# Packing a helix against a cysteine hydrolase

The binder covers a patch of its target, a bacterial cysteine hydrolase, built from helices and their neighbouring loops. Much of it is small or greasy, lined with alanines and leucines, but acidic side chains sit along one side and a basic one lies elsewhere. The binder is a 91-residue minibinder. Structures and outcomes alike were computed, not measured by experiment.

Target sequence: MIESFENDTALLLIDTQKGVHDLTHWGGPTGRMNNPACVDNLVALLEGFRAAGRAVAFTRHDSNEPDSPLKFALPGGDQLPGLAPQPGDIVVEKSVNSGFIGTPLDDRLRGACLRRLVIAGFFTNFCVETTTRMAGNMGYDTYLVHDACATTNRIDLHGIDHDPELVHDMAVASMNGEFCTAITTAQALGLLQGDNPALQRLQGNEPTSARPEKRRA

Starting binder sequence: RRRRSRRSSRRRRQRIEQLLERIEASIVSAAAAQFAEAARSGRNSRRSDRRARRIALLFAMLRVLQAAFKHGTADDDDIEEEAESLLRRLR

Predicted complex (target, then binder):
Amino acid sequence: MIESFENDTALLLIDTQKGVHDLTHWGGPTGRMNNPACVDNLVALLEGFRAAGRAVAFTRHDSNEPDSPLKFALPGGDQLPGLAPQPGDIVVEKSVNSGFIGTPLDDRLRGACLRRLVIAGFFTNFCVETTTRMAGNMGYDTYLVHDACATTNRIDLHGIDHDPELVHDMAVASMNGEFCTAITTAQALGLLQGDNPALQRLQGNEPTSARPEKRRA
Amino acid sequence: RRRRSRRSSRRRRQRIEQLLERIEASIVSAAAAQFAEAARSGRNSRRSDRRARRIALLFAMLRVLQAAFKHGTADDDDIEEEAESLLRRLR
């Protein structure tokens, strides 16, 4: 069982940009996002990691899709309030779902001796999922802060528009135990201190020790 | 459903709200005391830095509880338990 997030640990914030809230673009006329506490939890994570002196990394998305609000040239490309990088943070820019593809993210993380990633942001089943799955496969000790992630409703191939809660929960279910350990924001903050098991029980899975090699196959 | 459950929920939520306010006040007081001590010493020390970082982490933990309470994203019993634990650490 892991006891704490030490100095080999980075917070990785995925696409914490204003355009994620353009719900009509992402979810259509009835677009909706799950997890109303998501942004508050993201800010708490960032504040906690900085207070603990742990590394912070950001991905910033600059979409090539003509109609996307996630473009650096648009207001949607701007960081959400309270979620801006500071000098010394690792920041990478991307135009695909994975934070690792076409970016120096892996090189920057390895060069800083960062071997554990704590991942949160948008969207659970897109950039967050792709990046999390890759991090797990690349050998990072990977944690997903599921209550600091969110997504929108999504229409399946049968034309059924699934609630964002279901879309989110199934993405987390697919990742947990195979690519990452899913935890809550309270659990992540507790692991920064290594001494608060009460916060570890608020909501979410108990923290586990580093995952066995066979679980990452 | 049950009228007793509704009255009990209202009182519990009032207790949680008051508890979160007390936690915030305690952290603000600790932050003020830490700032005053650092100013008097005229020096930045490893102990002073650790205390300042601990205070900032306590604010982050409080934000999580406040958001969970505001948005109903956690069980009120769990919020109350965690808030009481946090307040005990501040005493």

In the starting model, binder helix 2 supplied most of the contacts. Its R53 lay against target A51, L57 against G48, L192 and Q193, A60 against A44 and L189, and M61 against L189 and L199. Binder R63 packed on target D40, V43 and A44 and formed a salt bridge with E47. Further along, V64 met T185, L65 met L202, A67 met D40, and H71 met P36 and A37. Outside that helix, T73 touched P36, and E82 on helix 3 packed near A198, L199 and L202, its side chain hydrogen-bonded to the backbone of L199.

## Helix 2 over the alanine and leucine face

Trial 1 combined the mutations R4I, A60L and M61A. Together they are predicted to impair binding severely, and the starting design stayed the current lead. The model gave no trustworthy placement for the variant, so its new contacts cannot be read. Before the change, A60 and M61 both touched target L189, while R4 had no steady contact. Swapping the sizes of two neighbouring side chains may have upset the packing there.

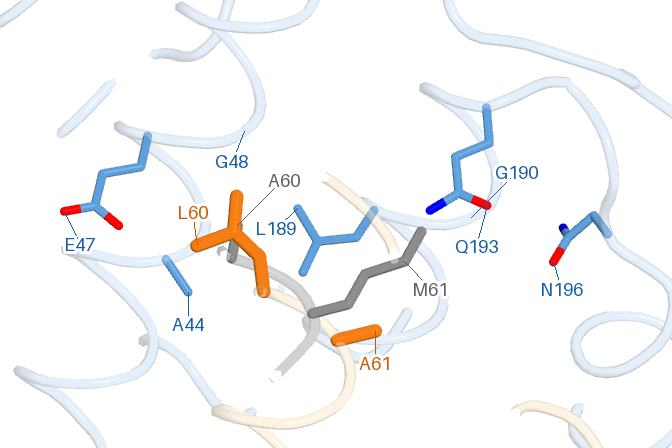
Close-up of A60L and M61A, with old side chains gray, new ones orange and target residues, including A44, E47, L189 and G190, blue. Each close-up shows one of several predicted models, with close polar atoms joined by dashes; the description keeps to bonds found in a majority of the models.

Trial 2 made R53W, M61I and I79L in the same lead. The set is expected to reduce affinity greatly, and it was dropped. R53 had rested on target A51, M61 on L189 and L199, and I79 only lightly on L202. The binder's position was again uncertain. A bulky tryptophan facing a small alanine is one possible reason, though the trial cannot separate it from the other two changes.

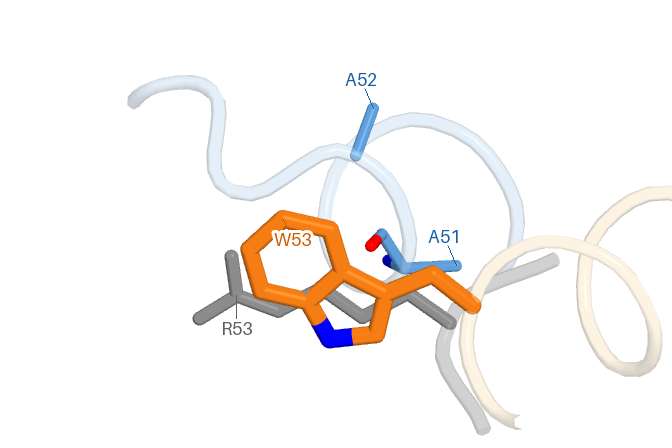
Close-up of R53W beside target residues A51 and A52.

Trial 3 tested M61A, A67R and A74L. A large loss of binding is predicted, and the lead was unchanged. M61A removed much of a side chain that had covered target L189 and L199, A67R put a long charged group where an alanine had met D40, and A74 had made no steady contact. With no reliable pose, the loss cannot be assigned to any one of them.

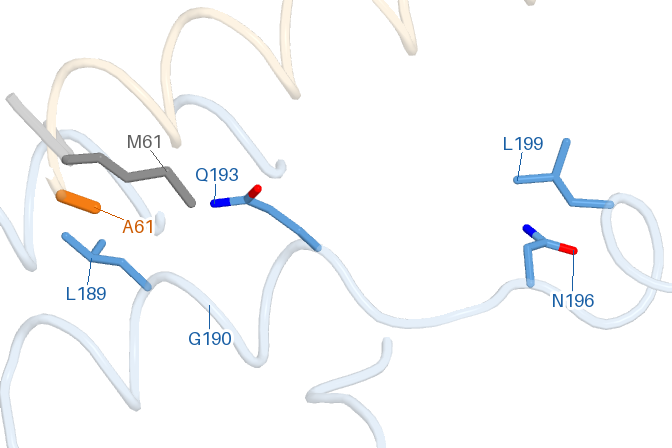
Close-up of M61A near target residues L189, G190, Q193, N196 and L199.

## The two ends of helix 2

Trial 4 joined A67R and A74L to H71L. This variant too is predicted to bind far less well, and was not kept. Binder H71 had packed on target P36 and A37, next to the A67 contact with D40. Arginine's charge could in principle suit D40, so its bulk may be the difficulty, but the modelled placement was too uncertain to show this.

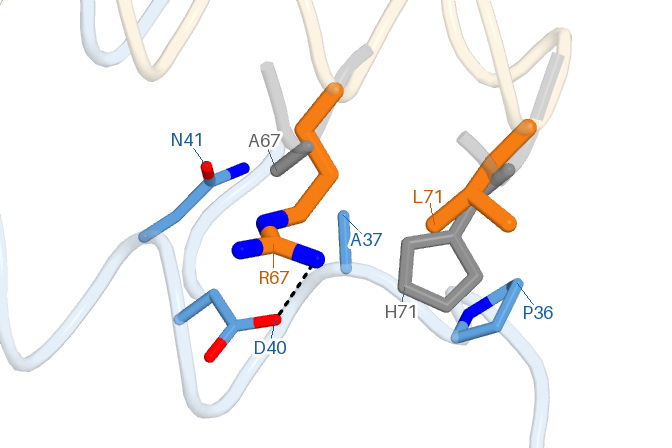
Close-up of H71L and A67R with target residues P36, A37, D40 and N41.

Trial 5 brought in R53K, L57I and V64A. Affinity is expected to fall sharply, leaving the lead in place. These look like mild substitutions: R53K kept the positive charge near A51, L57I kept a greasy group near G48, L192 and Q193, and V64A trimmed the contact with T185. The old contacts do not explain so large a loss, and no confident new ones were available.

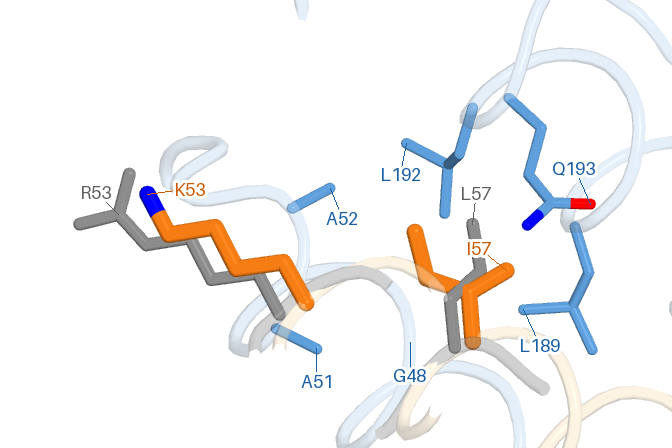
Close-up of L57I and R53K with target residues including G48, A51, L192 and Q193.

## The acidic patch at D40 and E47

Trial 6 carried M61D, R63H and I79M. The combination is predicted to impair binding badly, and the lead stood. R63 had paired with target E47 and packed on D40, V43 and A44, and histidine is a weaker, often uncharged substitute. M61D also placed a charge where methionine had met L189 and L199. Either change could plausibly have hurt, and the model settled on no clear pose.

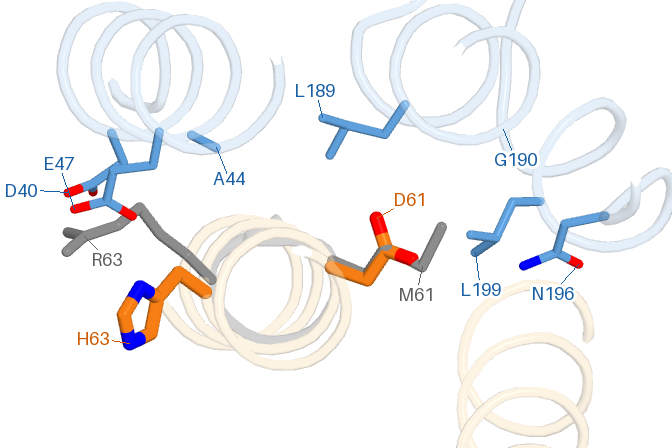
Close-up of R63H and M61D, the variant laid onto the earlier design's pose, with target residues including D40, E47, L189 and L199.

Trial 7 tried M61L, R63S and A74Q. Much weaker binding is predicted, so nothing was carried forward. Serine is short and neutral, and could not replace the salt bridge from R63 to target E47. That is a likely contributor, but M61L changed the neighbouring contact with L189 and L199 at the same time.

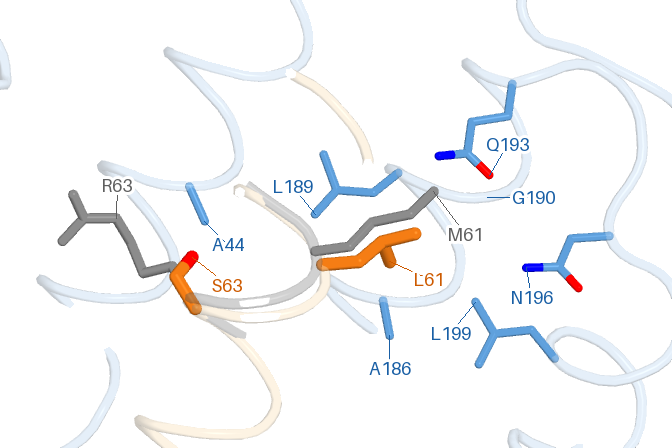
Close-up of M61L and R63S with target residues including A44, A186, L189 and L199.

Trial 8 mixed A60M, R63M and D78V. It is expected to reduce affinity by a wide margin, and the lead held. Methionine keeps some of arginine's length but none of its charge, which fits the idea that position 63 needs a cation beside E47. A60M also enlarged a residue nestled against A44 and L189, while D78 had made only light contact with R201 and L202.

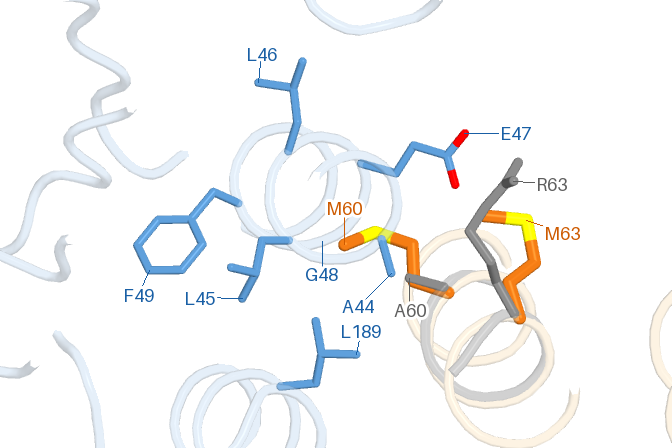
Close-up of R63M and A60M, the variant laid onto the earlier design's pose, with target residues including A44, E47, G48 and L189.

## From the edge of helix 2 to helix 3

Trial 9 introduced R50K, L58N and S85D. The set is predicted to improve binding, and it became the current lead. N58 made a light contact with target Q193 where L58 had made none, a plausible match of polar groups. Residue 50 stayed clear of the target, and position 85 lost its slight contact with A198. Elsewhere, the unchanged R63 gained a salt bridge with D40 beside the one with E47. Which mutation mattered most is unknown.

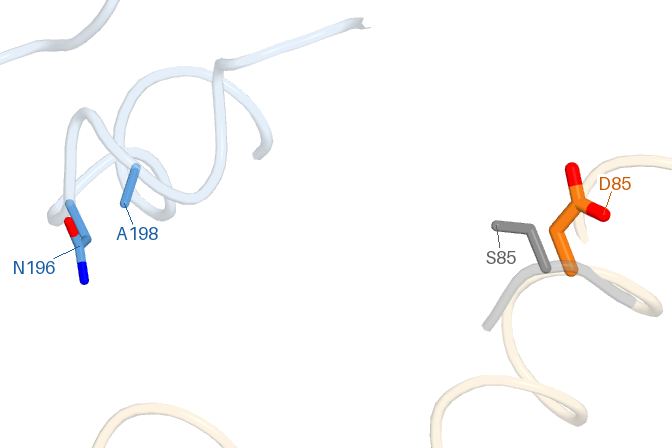
Close-up of S85D with target residues N196 and A198.

Trial 10 added K50I, R63S and A67N to the new lead. A severe drop in binding is predicted, and the trio was discarded. R63 now bridged both D40 and E47, and serine can do neither. A67N also changed the small residue against D40, whereas K50 had no steady contact. Loss of the positive charge is a reasonable suspect, not a proven cause.

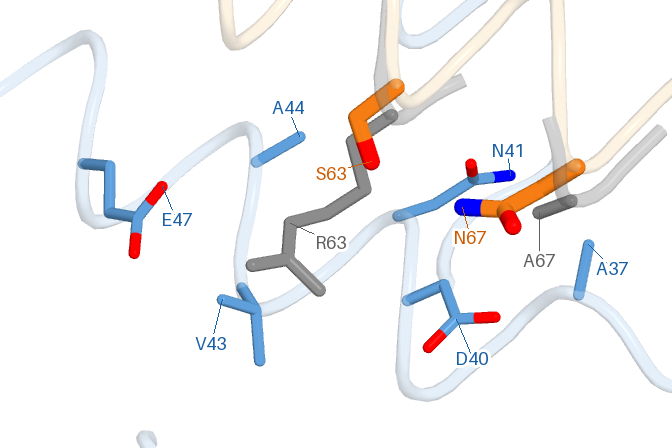
Close-up of R63S and A67N with target residues including A37, D40, N41 and E47.

Trial 11 paired R63H with R53Y and M61W. This is expected to weaken affinity greatly, and the lead was retained. In that lead, R53 packed on target A52 and M61 on A186 and L189. The mutations put large aromatic rings at both places and took a dependable positive charge from the acidic patch. With the pose unresolved, their separate effects remain hidden.

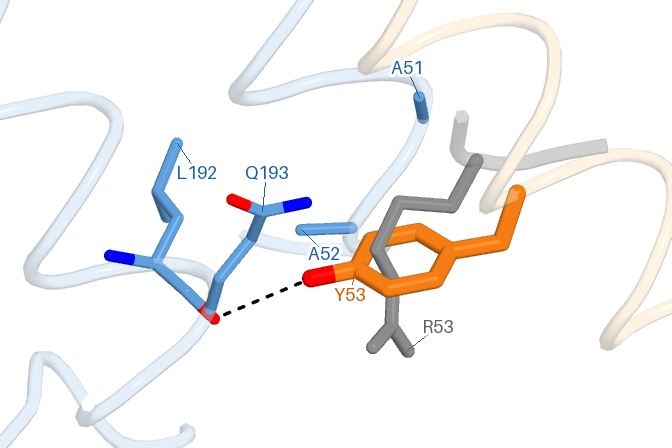
Close-up of R53Y with target residues A51, A52, L192 and Q193.

## Helix 3 beside L202 and Q203

Trial 12 comprised R22E, F35D and E82Q. It is predicted to enhance affinity, and this variant replaced the current lead. Q82 packed on target L202 and Q203, where E82 in the previous lead had no steady contact. A neutral, polar glutamine may suit that mixed surface better than a charged glutamate. T73 also gained contact with A37. E22 and D35, like the residues they replaced, did not steadily touch the target, so their share is unclear.

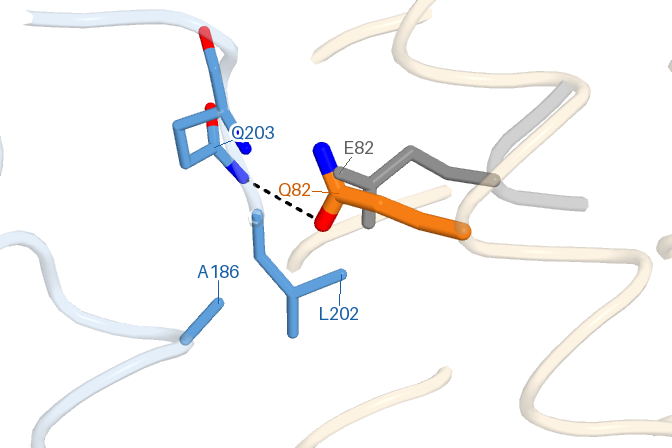
Close-up of E82Q with target residues A186, L202 and Q203.

## Helix 2 and the loop after it

Trial 13 put L57I, A60L and A74L into that lead. Predicted binding was essentially unchanged, so the variant was not carried forward. The binder shifted: I57 kept Q193 and met L189 but left G48 and L192, while L60 kept A44 and met E47 but left L189. L74 exchanged a light touch on Q203 for contacts with D147 and T184. N58 gained a hydrogen bond to Q193, R54 packed on Q193, and M61 moved from A186 to G190. Against this, R63 lost its packing and salt bridge with D40. Gains and losses may roughly have cancelled.

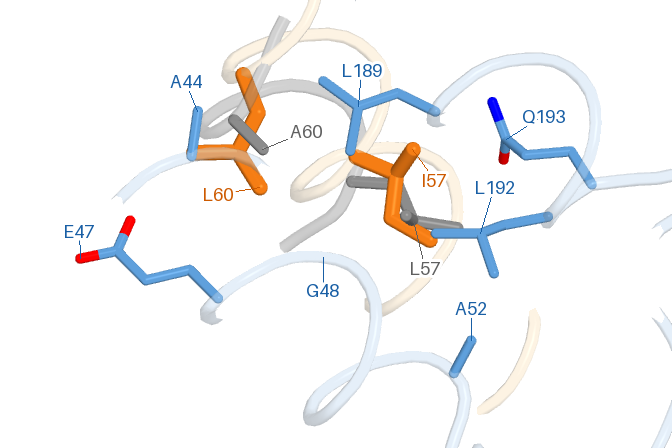
Close-up of L57I and A60L with target residues including A44, E47, G48, L189 and Q193.

Trial 14 set R7P and H71L alongside M61A. Binding is predicted to suffer heavily, and the lead remained. M61 had packed on target A186, L189 and L199, and H71 on P36 and A37. R7 touched nothing steadily, but proline often disrupts helices, so R7P could have harmed the binder's own fold. That prevents a clear verdict on the two interface changes.

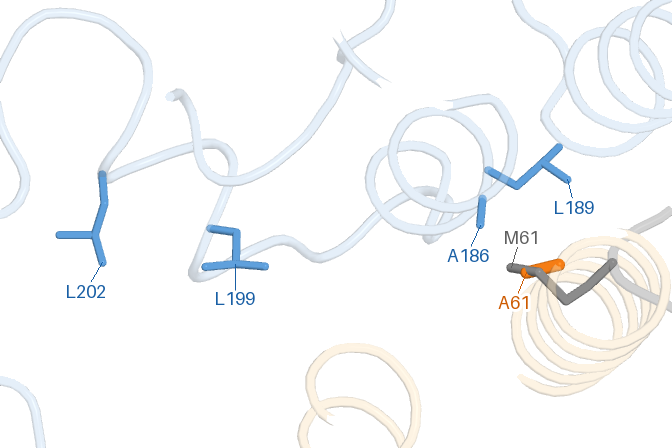
Close-up of M61A with target residues A186, L189, L199 and L202.

Trial 15 united R4I, A67R and A74L. A large loss of affinity is expected, and the variant was set aside. Here the contacts could be read: R67 still packed on target D40 and gained a hydrogen bond to N41. N58 also hydrogen-bonded to Q193, M61 reached G190, L65 reached A186 and L74 reached T184. But the binder shifted, A60 left A44 and L189, and R63 no longer packed on D40. The bulk of R67 may have forced this trade, though these contacts alone do not account for the size of the loss.

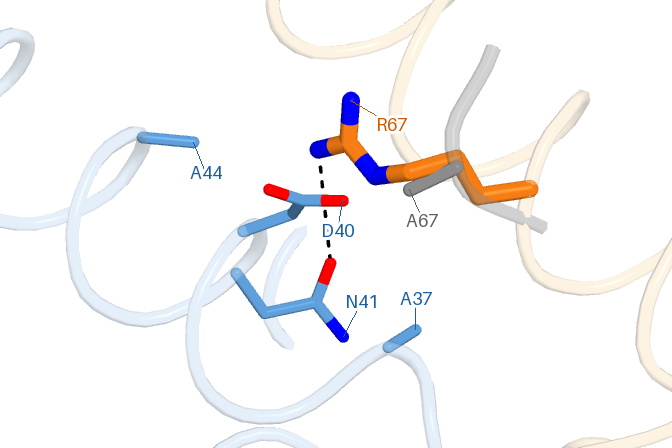
Close-up of A67R with target residues A37, D40, N41 and A44.

## The final interface

The overall best was the lead from trial 12, which carried R22E, F35D, R50K, L58N, E82Q and S85D and is predicted to bind better than the starting design. In its confident model, R63 bridged target D40 and E47, Q82 packed on L202 and Q203, and binder E81 formed a salt bridge with R201.

Final binder sequence: RRRRSRRSSRRRRQRIEQLLEEIEASIVSAAAAQDAEAARSGRNSRRSDKRARRIALNFAMLRVLQAAFKHGTADDDDIEEQAEDLLRRLR

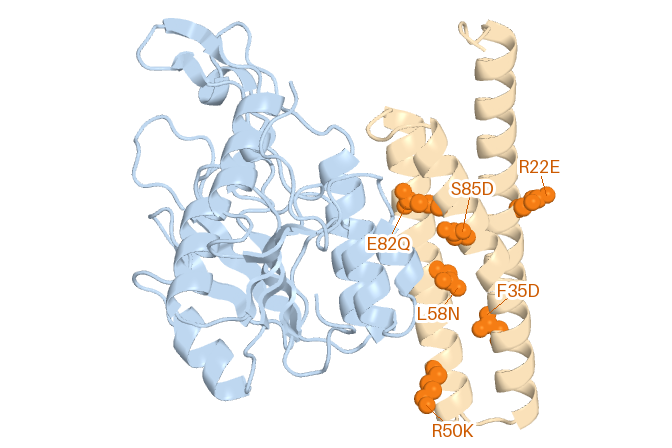
The whole final complex, with the target pale blue, the binder pale orange and the side chains that differ from the start shown as orange spheres.

## What this surface wants from a binder

The predictions favor a long, positively charged side chain at binder position 63, facing D40 and E47. Histidine, serine and methionine there all accompanied large losses, although always with other mutations.

They also favor keeping M61 over the leucine face. Alanine, isoleucine, leucine, aspartate and tryptophan all appeared in failed combinations, so greasiness alone may not be enough, but none was tested by itself. The same caution applies to R53, where tryptophan, lysine and tyrosine fared no better, and to H71, where leucine twice came with a large loss.

Small residues seem to suit the tight spots. A67 looks best left alone: arginine failed in three combinations and asparagine in one, despite arginine's attractive charge near D40. A74L, present in all three arginine trials, was tolerated in trial 13, which shifts some suspicion toward A67R. Positions 57 and 60 appear more forgiving, since L57I and A60L together left predicted binding about level, though each also appeared in a poor combination.

At the edges, polar side chains look promising: asparagine at 58 near Q193, and glutamine at 82 against L202 and Q203. Both arrived with other changes, so their individual value is unproven. The safest course the predictions suggest is to preserve the helix 2 core, avoid bulk at A67 and loss of charge at R63, and explore the rim one mutation at a time.